Nanobody swaps against a MADF domain-containing protein

The binder covers a mostly helical surface on a MADF domain-containing protein from Endopterygota, where a patch of leucines is bordered by serines, glutamates and an arginine. The binder is a 113-residue nanobody, numbered sequentially rather than by an antibody scheme. All structures and binding changes here are computed, and none is confirmed by measurement.

Target sequence: MEKINTELLISLVEARPALWDKTLDTYKDKNLKSSAWREICSLLKENFEDMEQKERQAFGKLILKKWTYIRDSWMKALKKHKDQKTSGTSTKPSRLYIYNEQMSFLKKITDSTVCHENTNNEK

Starting binder: QVQLQESGGGLVQAGGSLRLSCAASGNIISNDINGWYRQAPGKEREFVAAINGGGNTFYADSVKGRFTISRDNAKNTVYLQMNSLKPEDTAVYYCASLQRPYWGQGTQVTVSS

In silico complex, binder last:
């Protein structure tokens, strides 16, 4: 696994709403998404733009795979935590994902629309 | 031990400019990824800009085109040039060393209408 700082990657994705905010027109623009990932890769790999195309594509795939893993892990831990709270299990509830606070920006757009968030009125 | 000290904040009118500085002490990693985050009242801290050891930069969409991050490795200092400031840019700005995270204490930027 590449030595990519996980908290930093999360921050970079958050800073590009086109990559995650389904309510934006830019979310539907594949060229903008591709450009956003290229910018992230350029920051994370010093000579990214000087690499051969195959190497750039491999690094981009690695970054996307790492992000997908982070997001999936967060969603899985969040669902497991909620299920244990609602089931009344009183022993050792499952822990939230290690980067749960950093992933909190995704709560605005997940299907976990809990009663304390008013998601349908914010457009 | 690394300590980061921000300076250059203050009150400015909309459309104005400020330059923030972040001086590091101790053993800062000069090839580290350095950055700026900000936190407005009642909001979560958000990413603003970063620069890596090779000088590549990244900006949040909300500041792109208006803010410029730079680093002077000889002075162990990171800068954030903020132009065309808007009231929405009002926040406490924190500098950071991001591979081994160290945070400054923050400097207040207030943009009046």
């Amino acid at each position: 696994m590449e030595k990519i700082n996980t908290e930093l990657l999360i921050s970079l994705v958050e800073a590009r709403p086109a990559l995650w905010d389904k309510t934006l027109d830019t979310y539907k623009d594949k060229n903008l998404k591709s450009s956003a990932w290229r910018e992230i890769c350029s920051l994370l790999k010093e000579n990214f733009e000087d690499m051969e195309q195959k190497e750039r594509q491999a690094f981009g795939k690695l970054i996307l795979k790492k992000w997908t893993y982070i997001r999936d892990s967060w969603m899985k831990a969040l669902k497991k935590h909620k299920d244990q709270k609602t089931s009344g299990t009183s022993t050792k509830p499952s822990r939230l994902y290690i980067y749960n606070e950093q992933m909190s920006f995704l709560k605005k757009i997940t299907d976990s629309t809990v009663c304390h968030e008013n998601t349908n009125n914010e457009k | 031990q690394v300590q980061l000290q921000e300076s250059g904040g203050g009150l400015v009118q909309a459309g104005g400019s400020l330059r923030l500085s972040c001086a590091a002490s101790g053993n800062i990693i000069s090839n580290d990824i350095n950055g700026w985050y900000r936190q407005a009242p009642g909001k979560e801290r958000e990413f603003v800009a970063a620069i890596n050891g090779g000088g590549n930069t990244f900006y949040a969409d909300s500041v792109k085109g208006r803010f410029t991050i730079s680093r002077d490795n000889a002075k162990n200092t990171v800068y954030l040039q903020m132009n065309s400031l808007k009231p929405e840019d009002t926040a406490v700005y924190y500098c950071a060393s991001l591979q081994r995270p160290y945070w400054g204490q923050g400097t207040q930027v207030t943009v009046s209408s």

At the start, the nanobody meets the target through CDR2 and nearby framework residues. Binder F47 lies against target S11, L12 and A15, while binder D61 and K64 form salt bridges with target R16 and E39, respectively. Each trial builds on the best design so far, called the parent.

Trial 1 makes two CDR2 swaps, G53Q and F58V. Binder G53 only grazes target E46, while F58 spreads across target L12, A15, R16, E39, I40 and L43. The pair is predicted to enhance affinity, and both swaps enter the parent. Q53 now rests on E46, V58 keeps L12, E39 and L43, and binder I33 reaches target L44. Either the added contact or an easier fit for the smaller valine could explain the gain.

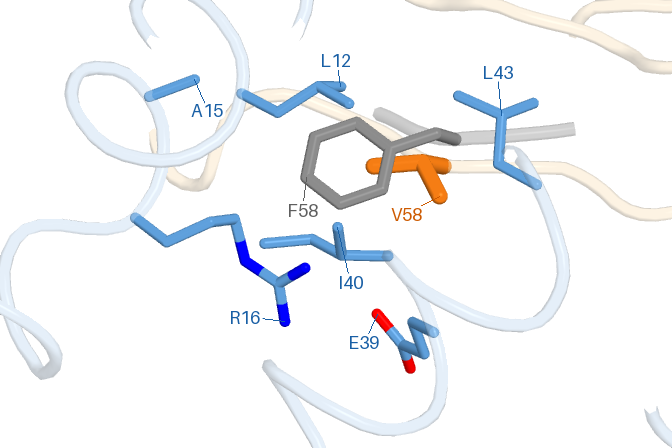
F58V beside target L12, R16, E39 and L43, with the old side chain gray, the new one orange and target residues blue. Throughout, dashed lines are the polar contacts of just the one model drawn; the description keeps to bonds found in a majority of the models.

Trial 2 is N52Y. Binder N52 hydrogen-bonds to the backbone of target S42 and L43 and leans on L43. Predicted binding is much lower, and the parent stays. The variant has no reliable placement on the target, probably because a bulky ring cannot reproduce the close backbone bonds of a short amide.

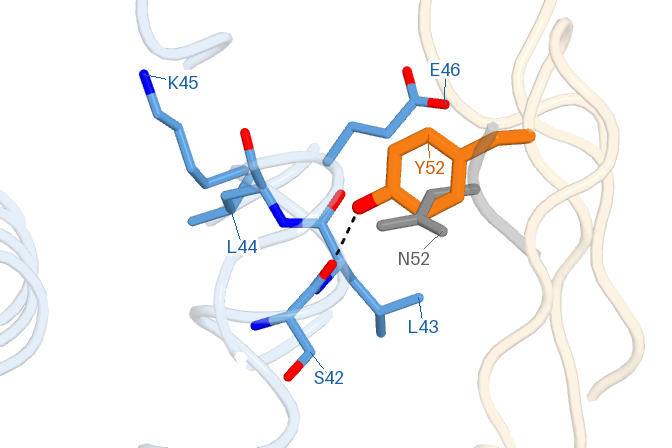
N52Y beside the target stretch from S42 to E46.

Trial 3 combines N52K with L98F in CDR3. Binder N52 holds the backbone of target S42 and L43, and L98 touches target L8. Affinity is estimated to be far below the parent's, and the pair is dropped. The nanobody docks differently: K52 meets target S11 and forms a salt bridge with E14, while F98 covers target L8, L12 and L43 and bonds to R16 through its backbone. These contacts apparently cannot make up for the original arrangement.

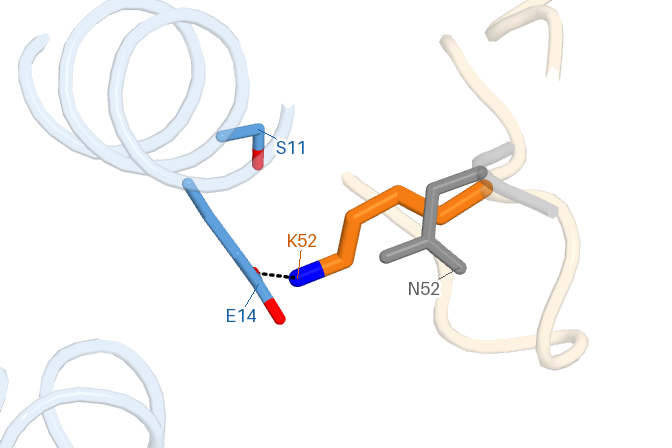
N52K near target S11 and E14, with the parent overlaid on the variant's pose.

Trial 4 pairs I51K with N52K. Binder I51 just brushes target L43, next to the backbone bonds of N52. Compared with the parent, the variant shows a large loss of predicted affinity and is set aside. The pose shifts again, with K52 pairing with target E14 and K51 finding no lasting partner. The shared N52K is the likely cause, though neither trial tests it alone.

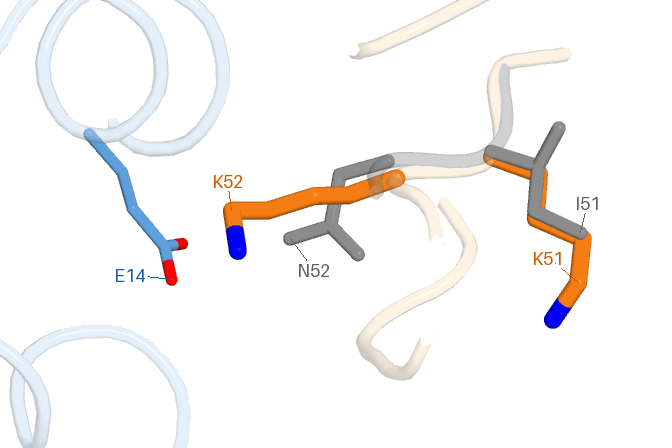
N52K and I51K with target E14, the parent overlaid on the variant's pose.

Trial 5 is L98I, at the binder leucine that rests on target L8. The swap enhances predicted affinity and is carried forward. I98 still touches L8, while binder I33 loses target L44 and binder Y37 no longer lies against target S11. The contacts do not explain the gain, although isoleucine's branching near the backbone may suit the loop.

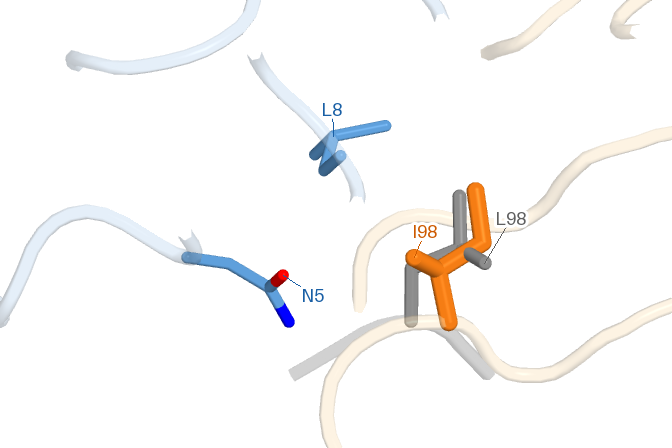
L98I beside target N5 and L8.

Trial 6 makes I51H and G54S, at binder residues that only skim target L43 and E46, respectively. Computed binding is steady, so the parent is kept. H51 remains marginal, S54 hydrogen-bonds to the E46 backbone, and binder Y37 regains target S11. A bond at the rim may do little more than replace one to water.

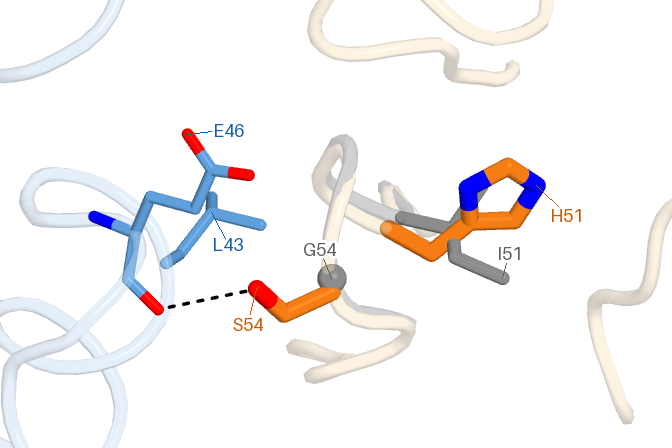
G54S and I51H beside target L43 and E46.

Trial 7 joins V58H and Y59G. Binder V58 sits against target L12, E39 and L43, while Y59 hardly reaches target R16. Affinity is estimated to be lower than the parent's, and neither swap is kept. H58 bonds to the backbone of target L12 and contacts L12, R16, I40 and L43, while G59 grazes R16 and E39. A polar ring among leucines may be costly, or glycine may loosen the strand.

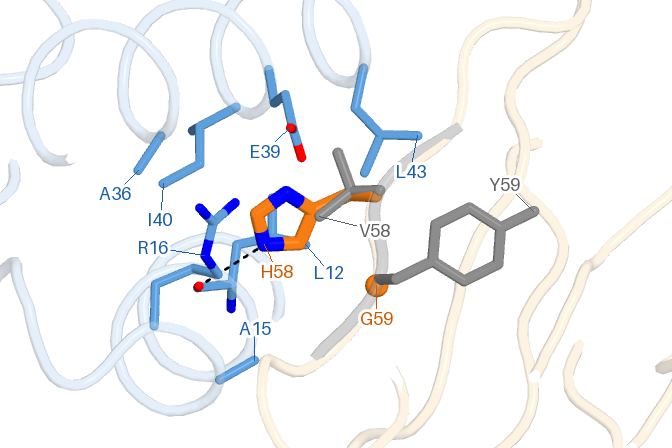
V58H and Y59G beside target L12, R16, E39, I40 and L43.

Trial 8 is Q53E, where the binder glutamine lies against target E46. Relative to the parent, modelled affinity is essentially unchanged, and Q53 stays. E53 bonds to E46 through its own backbone but also brings two negative charges together, so the effects may cancel.

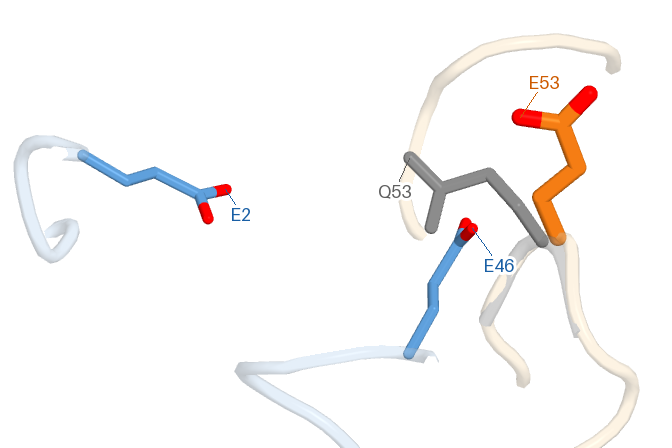
Q53E with target E2 and E46.

Trial 9 combines N52M and V58N, replacing the binder's amide on the target S42 and L43 backbone and its valine against L12, E39 and L43. The swaps sharply reduce predicted affinity and are discarded. No dependable pose emerges. Methionine cannot make the amide's hydrogen bonds, and asparagine is polar for a leucine patch, so either may contribute.

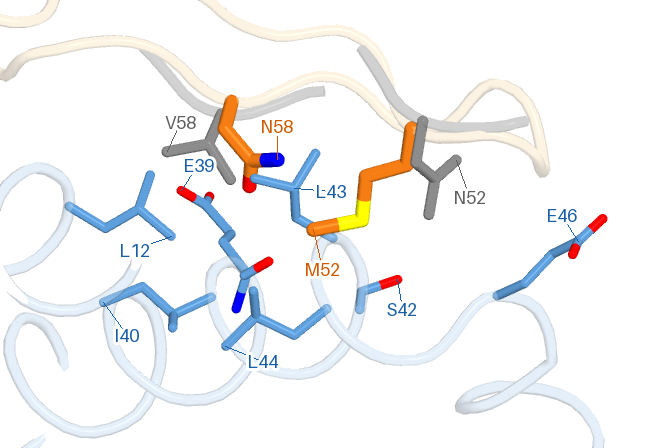
V58N and N52M overlaid on the parent's pose, near target L12, E39, S42 and L43.

Trial 10 makes Q53G and N56R. Binder Q53 contacts target E46, and N56 contacts target S42. Predicted binding holds level, and the parent stands. R56 keeps S42 and extends to target E49, while G53 nearly loses E46 and the backbone of binder G54 bonds to it instead. Either Q53 contributes little or the new contacts compensate.

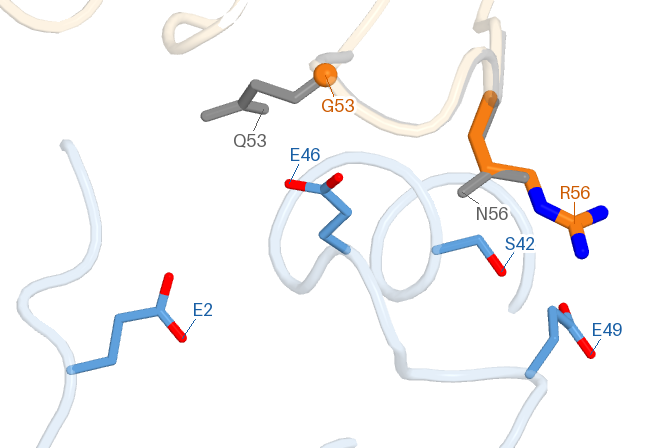
N56R and Q53G beside target S42, E46 and E49.

Trial 11 is N56F, again at the binder asparagine on target S42. Affinity is estimated to be close to the parent's, and the swap is not adopted. F56 spans target E39, S42 and L43, and the backbone of binder Y59 bonds to target R16. However, binder V58 loses target L12 and binder D61 loses its salt bridge to R16, which suggests an even trade.

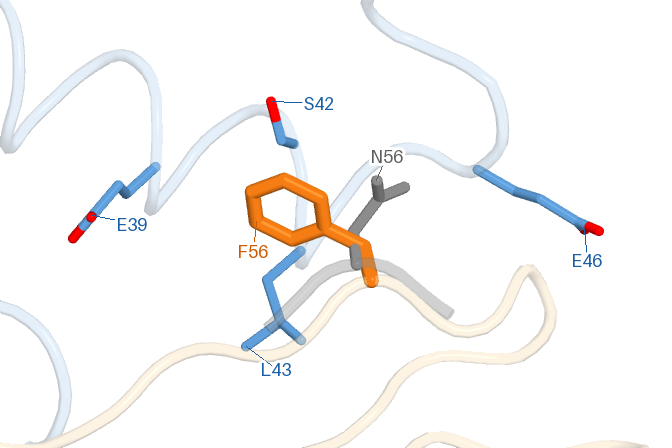
N56F beside target E39, S42 and L43.

Trial 12 is I98Y, replacing the binder isoleucine on target L8. Against the parent, the variant shows a loss of computed affinity and is dropped. Y98 keeps L8 and adds a backbone bond to target N5, binder Y37 meets target S11, and binder E44 bonds to target S104. The added contacts do not account for the loss, but the ring may fit L8 less well.

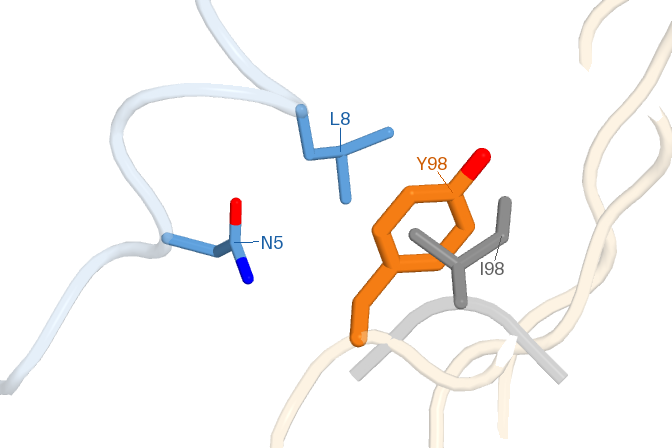
I98Y beside target N5 and L8.

Trial 13 tries I98T at the same contact with target L8. The swap is predicted to reduce affinity, so I98 stays. T98 also touches L8 and bonds to target N5 through its backbone. Binder I33 and E44 gain target L44 and S104, respectively, while binder N56 slips off target S42. Threonine branches like isoleucine but is smaller and polar, so branching alone seems insufficient.

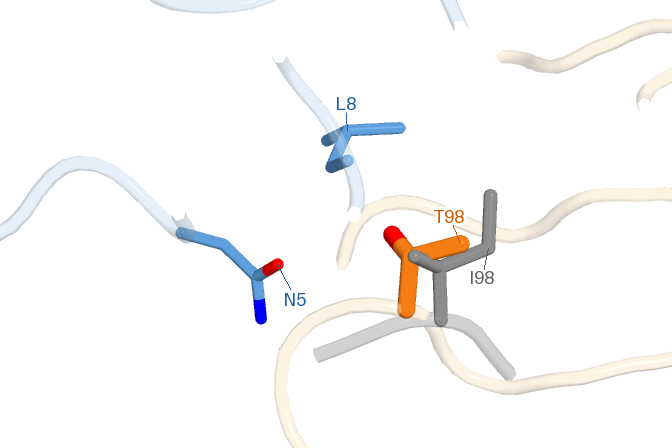
I98T beside target N5 and L8.

Trial 14 is Y59D, at a binder tyrosine in faint contact with target R16. Modelled binding is steady, and the parent is unchanged. D59 is just as peripheral and forms no salt bridge. This tolerance hints that the loss in trial 7 comes from H58 or glycine's flexibility rather than the missing tyrosine ring.

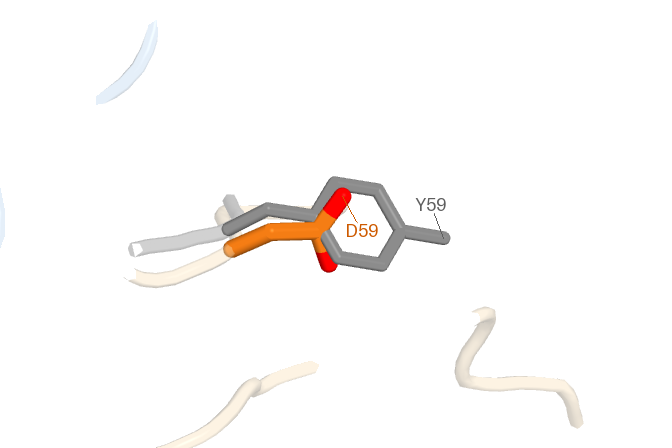
Y59D, with no target residue near enough to draw.

Trial 15 pairs N52M with V58Y. In the parent, N52 bonds to the backbone of target S42 and L43, and V58 contacts target L12, E39 and L43. Estimated affinity falls far below the parent's, and the pair is discarded. The variant cannot be placed with confidence. As in trial 9, losing the N52 bonds is the likely reason, though the swap at 58 may add to it.

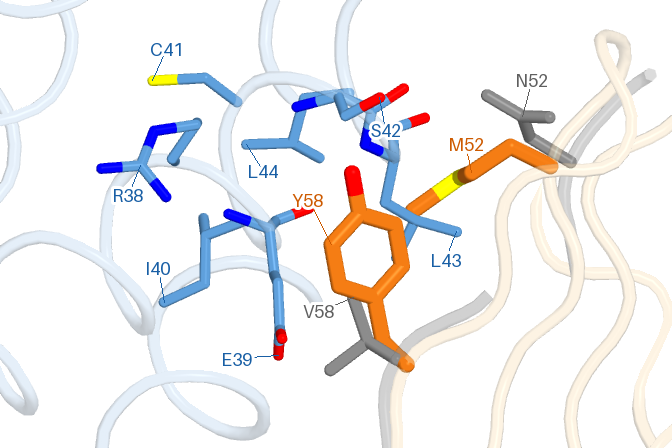
V58Y and N52M overlaid on the parent's pose, along target R38 to L44.

Trial 16 combines G54V and Q99N, at binder residues that scarcely meet target E46 and N5, respectively. Compared with the parent, the variant shows a gain in predicted affinity, and both swaps are kept. V54 rests on E46, N99 hydrogen-bonds to N5, and binder Y37 returns to target S11. Firmer contact at both edges plausibly helps, but the credit cannot be divided.

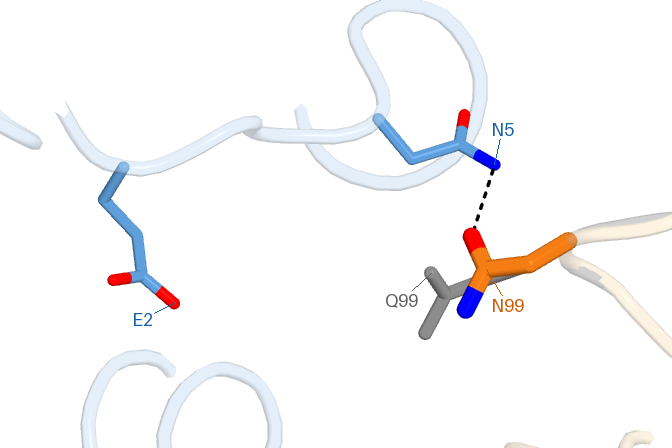
Q99N beside target E2 and N5.

The best design carries G53Q, G54V, F58V, L98I and Q99N. It is predicted to bind far better than the start, and its interface is modelled with confidence.

Final binder: QVQLQESGGGLVQAGGSLRLSCAASGNIISNDINGWYRQAPGKEREFVAAINQVGNTVYADSVKGRFTISRDNAKNTVYLQMNSLKPEDTAVYYCASINRPYWGQGTQVTVSS

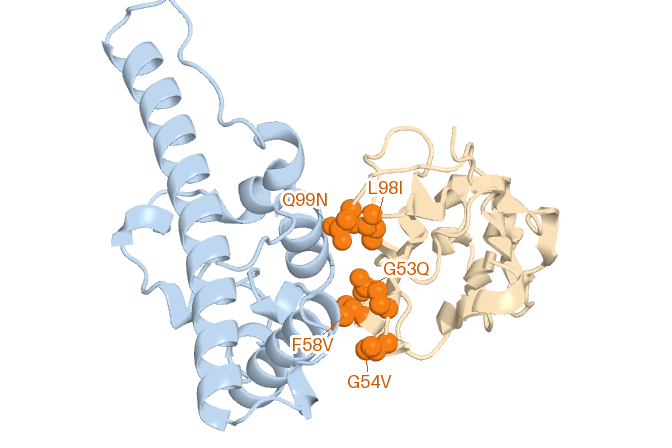
The final complex, with the target pale blue, the binder pale orange and side chains that differ from the start as orange spheres.

The predictions favor, above all, keeping binder N52 against the backbone of target S42 and L43. Every variant with tyrosine, lysine or methionine there fares far worse and changes or loses its pose. They also favor nonpolar side chains over the leucines: binder F47 and V58 on target L12, binder I33, A50 and V58 on target L43, and binder I98 on target L8, where isoleucine beats leucine, tyrosine and threonine. Binder D61 and K64 retain their salt bridges to target R16 and E39, though no swap tests them.

At the rim, the favored design sets binder Q53 and V54 against target E46 and the short amide of binder N99 on target N5, each introduced as part of a pair. Binder positions 51, 53, 56 and 59 tolerate some changes, but extra charge or bulk there brings no predicted gain. Beyond replacing N52, the things to avoid are polar side chains at 98 and, less certainly, polar side chains at 58 or glycine at 59.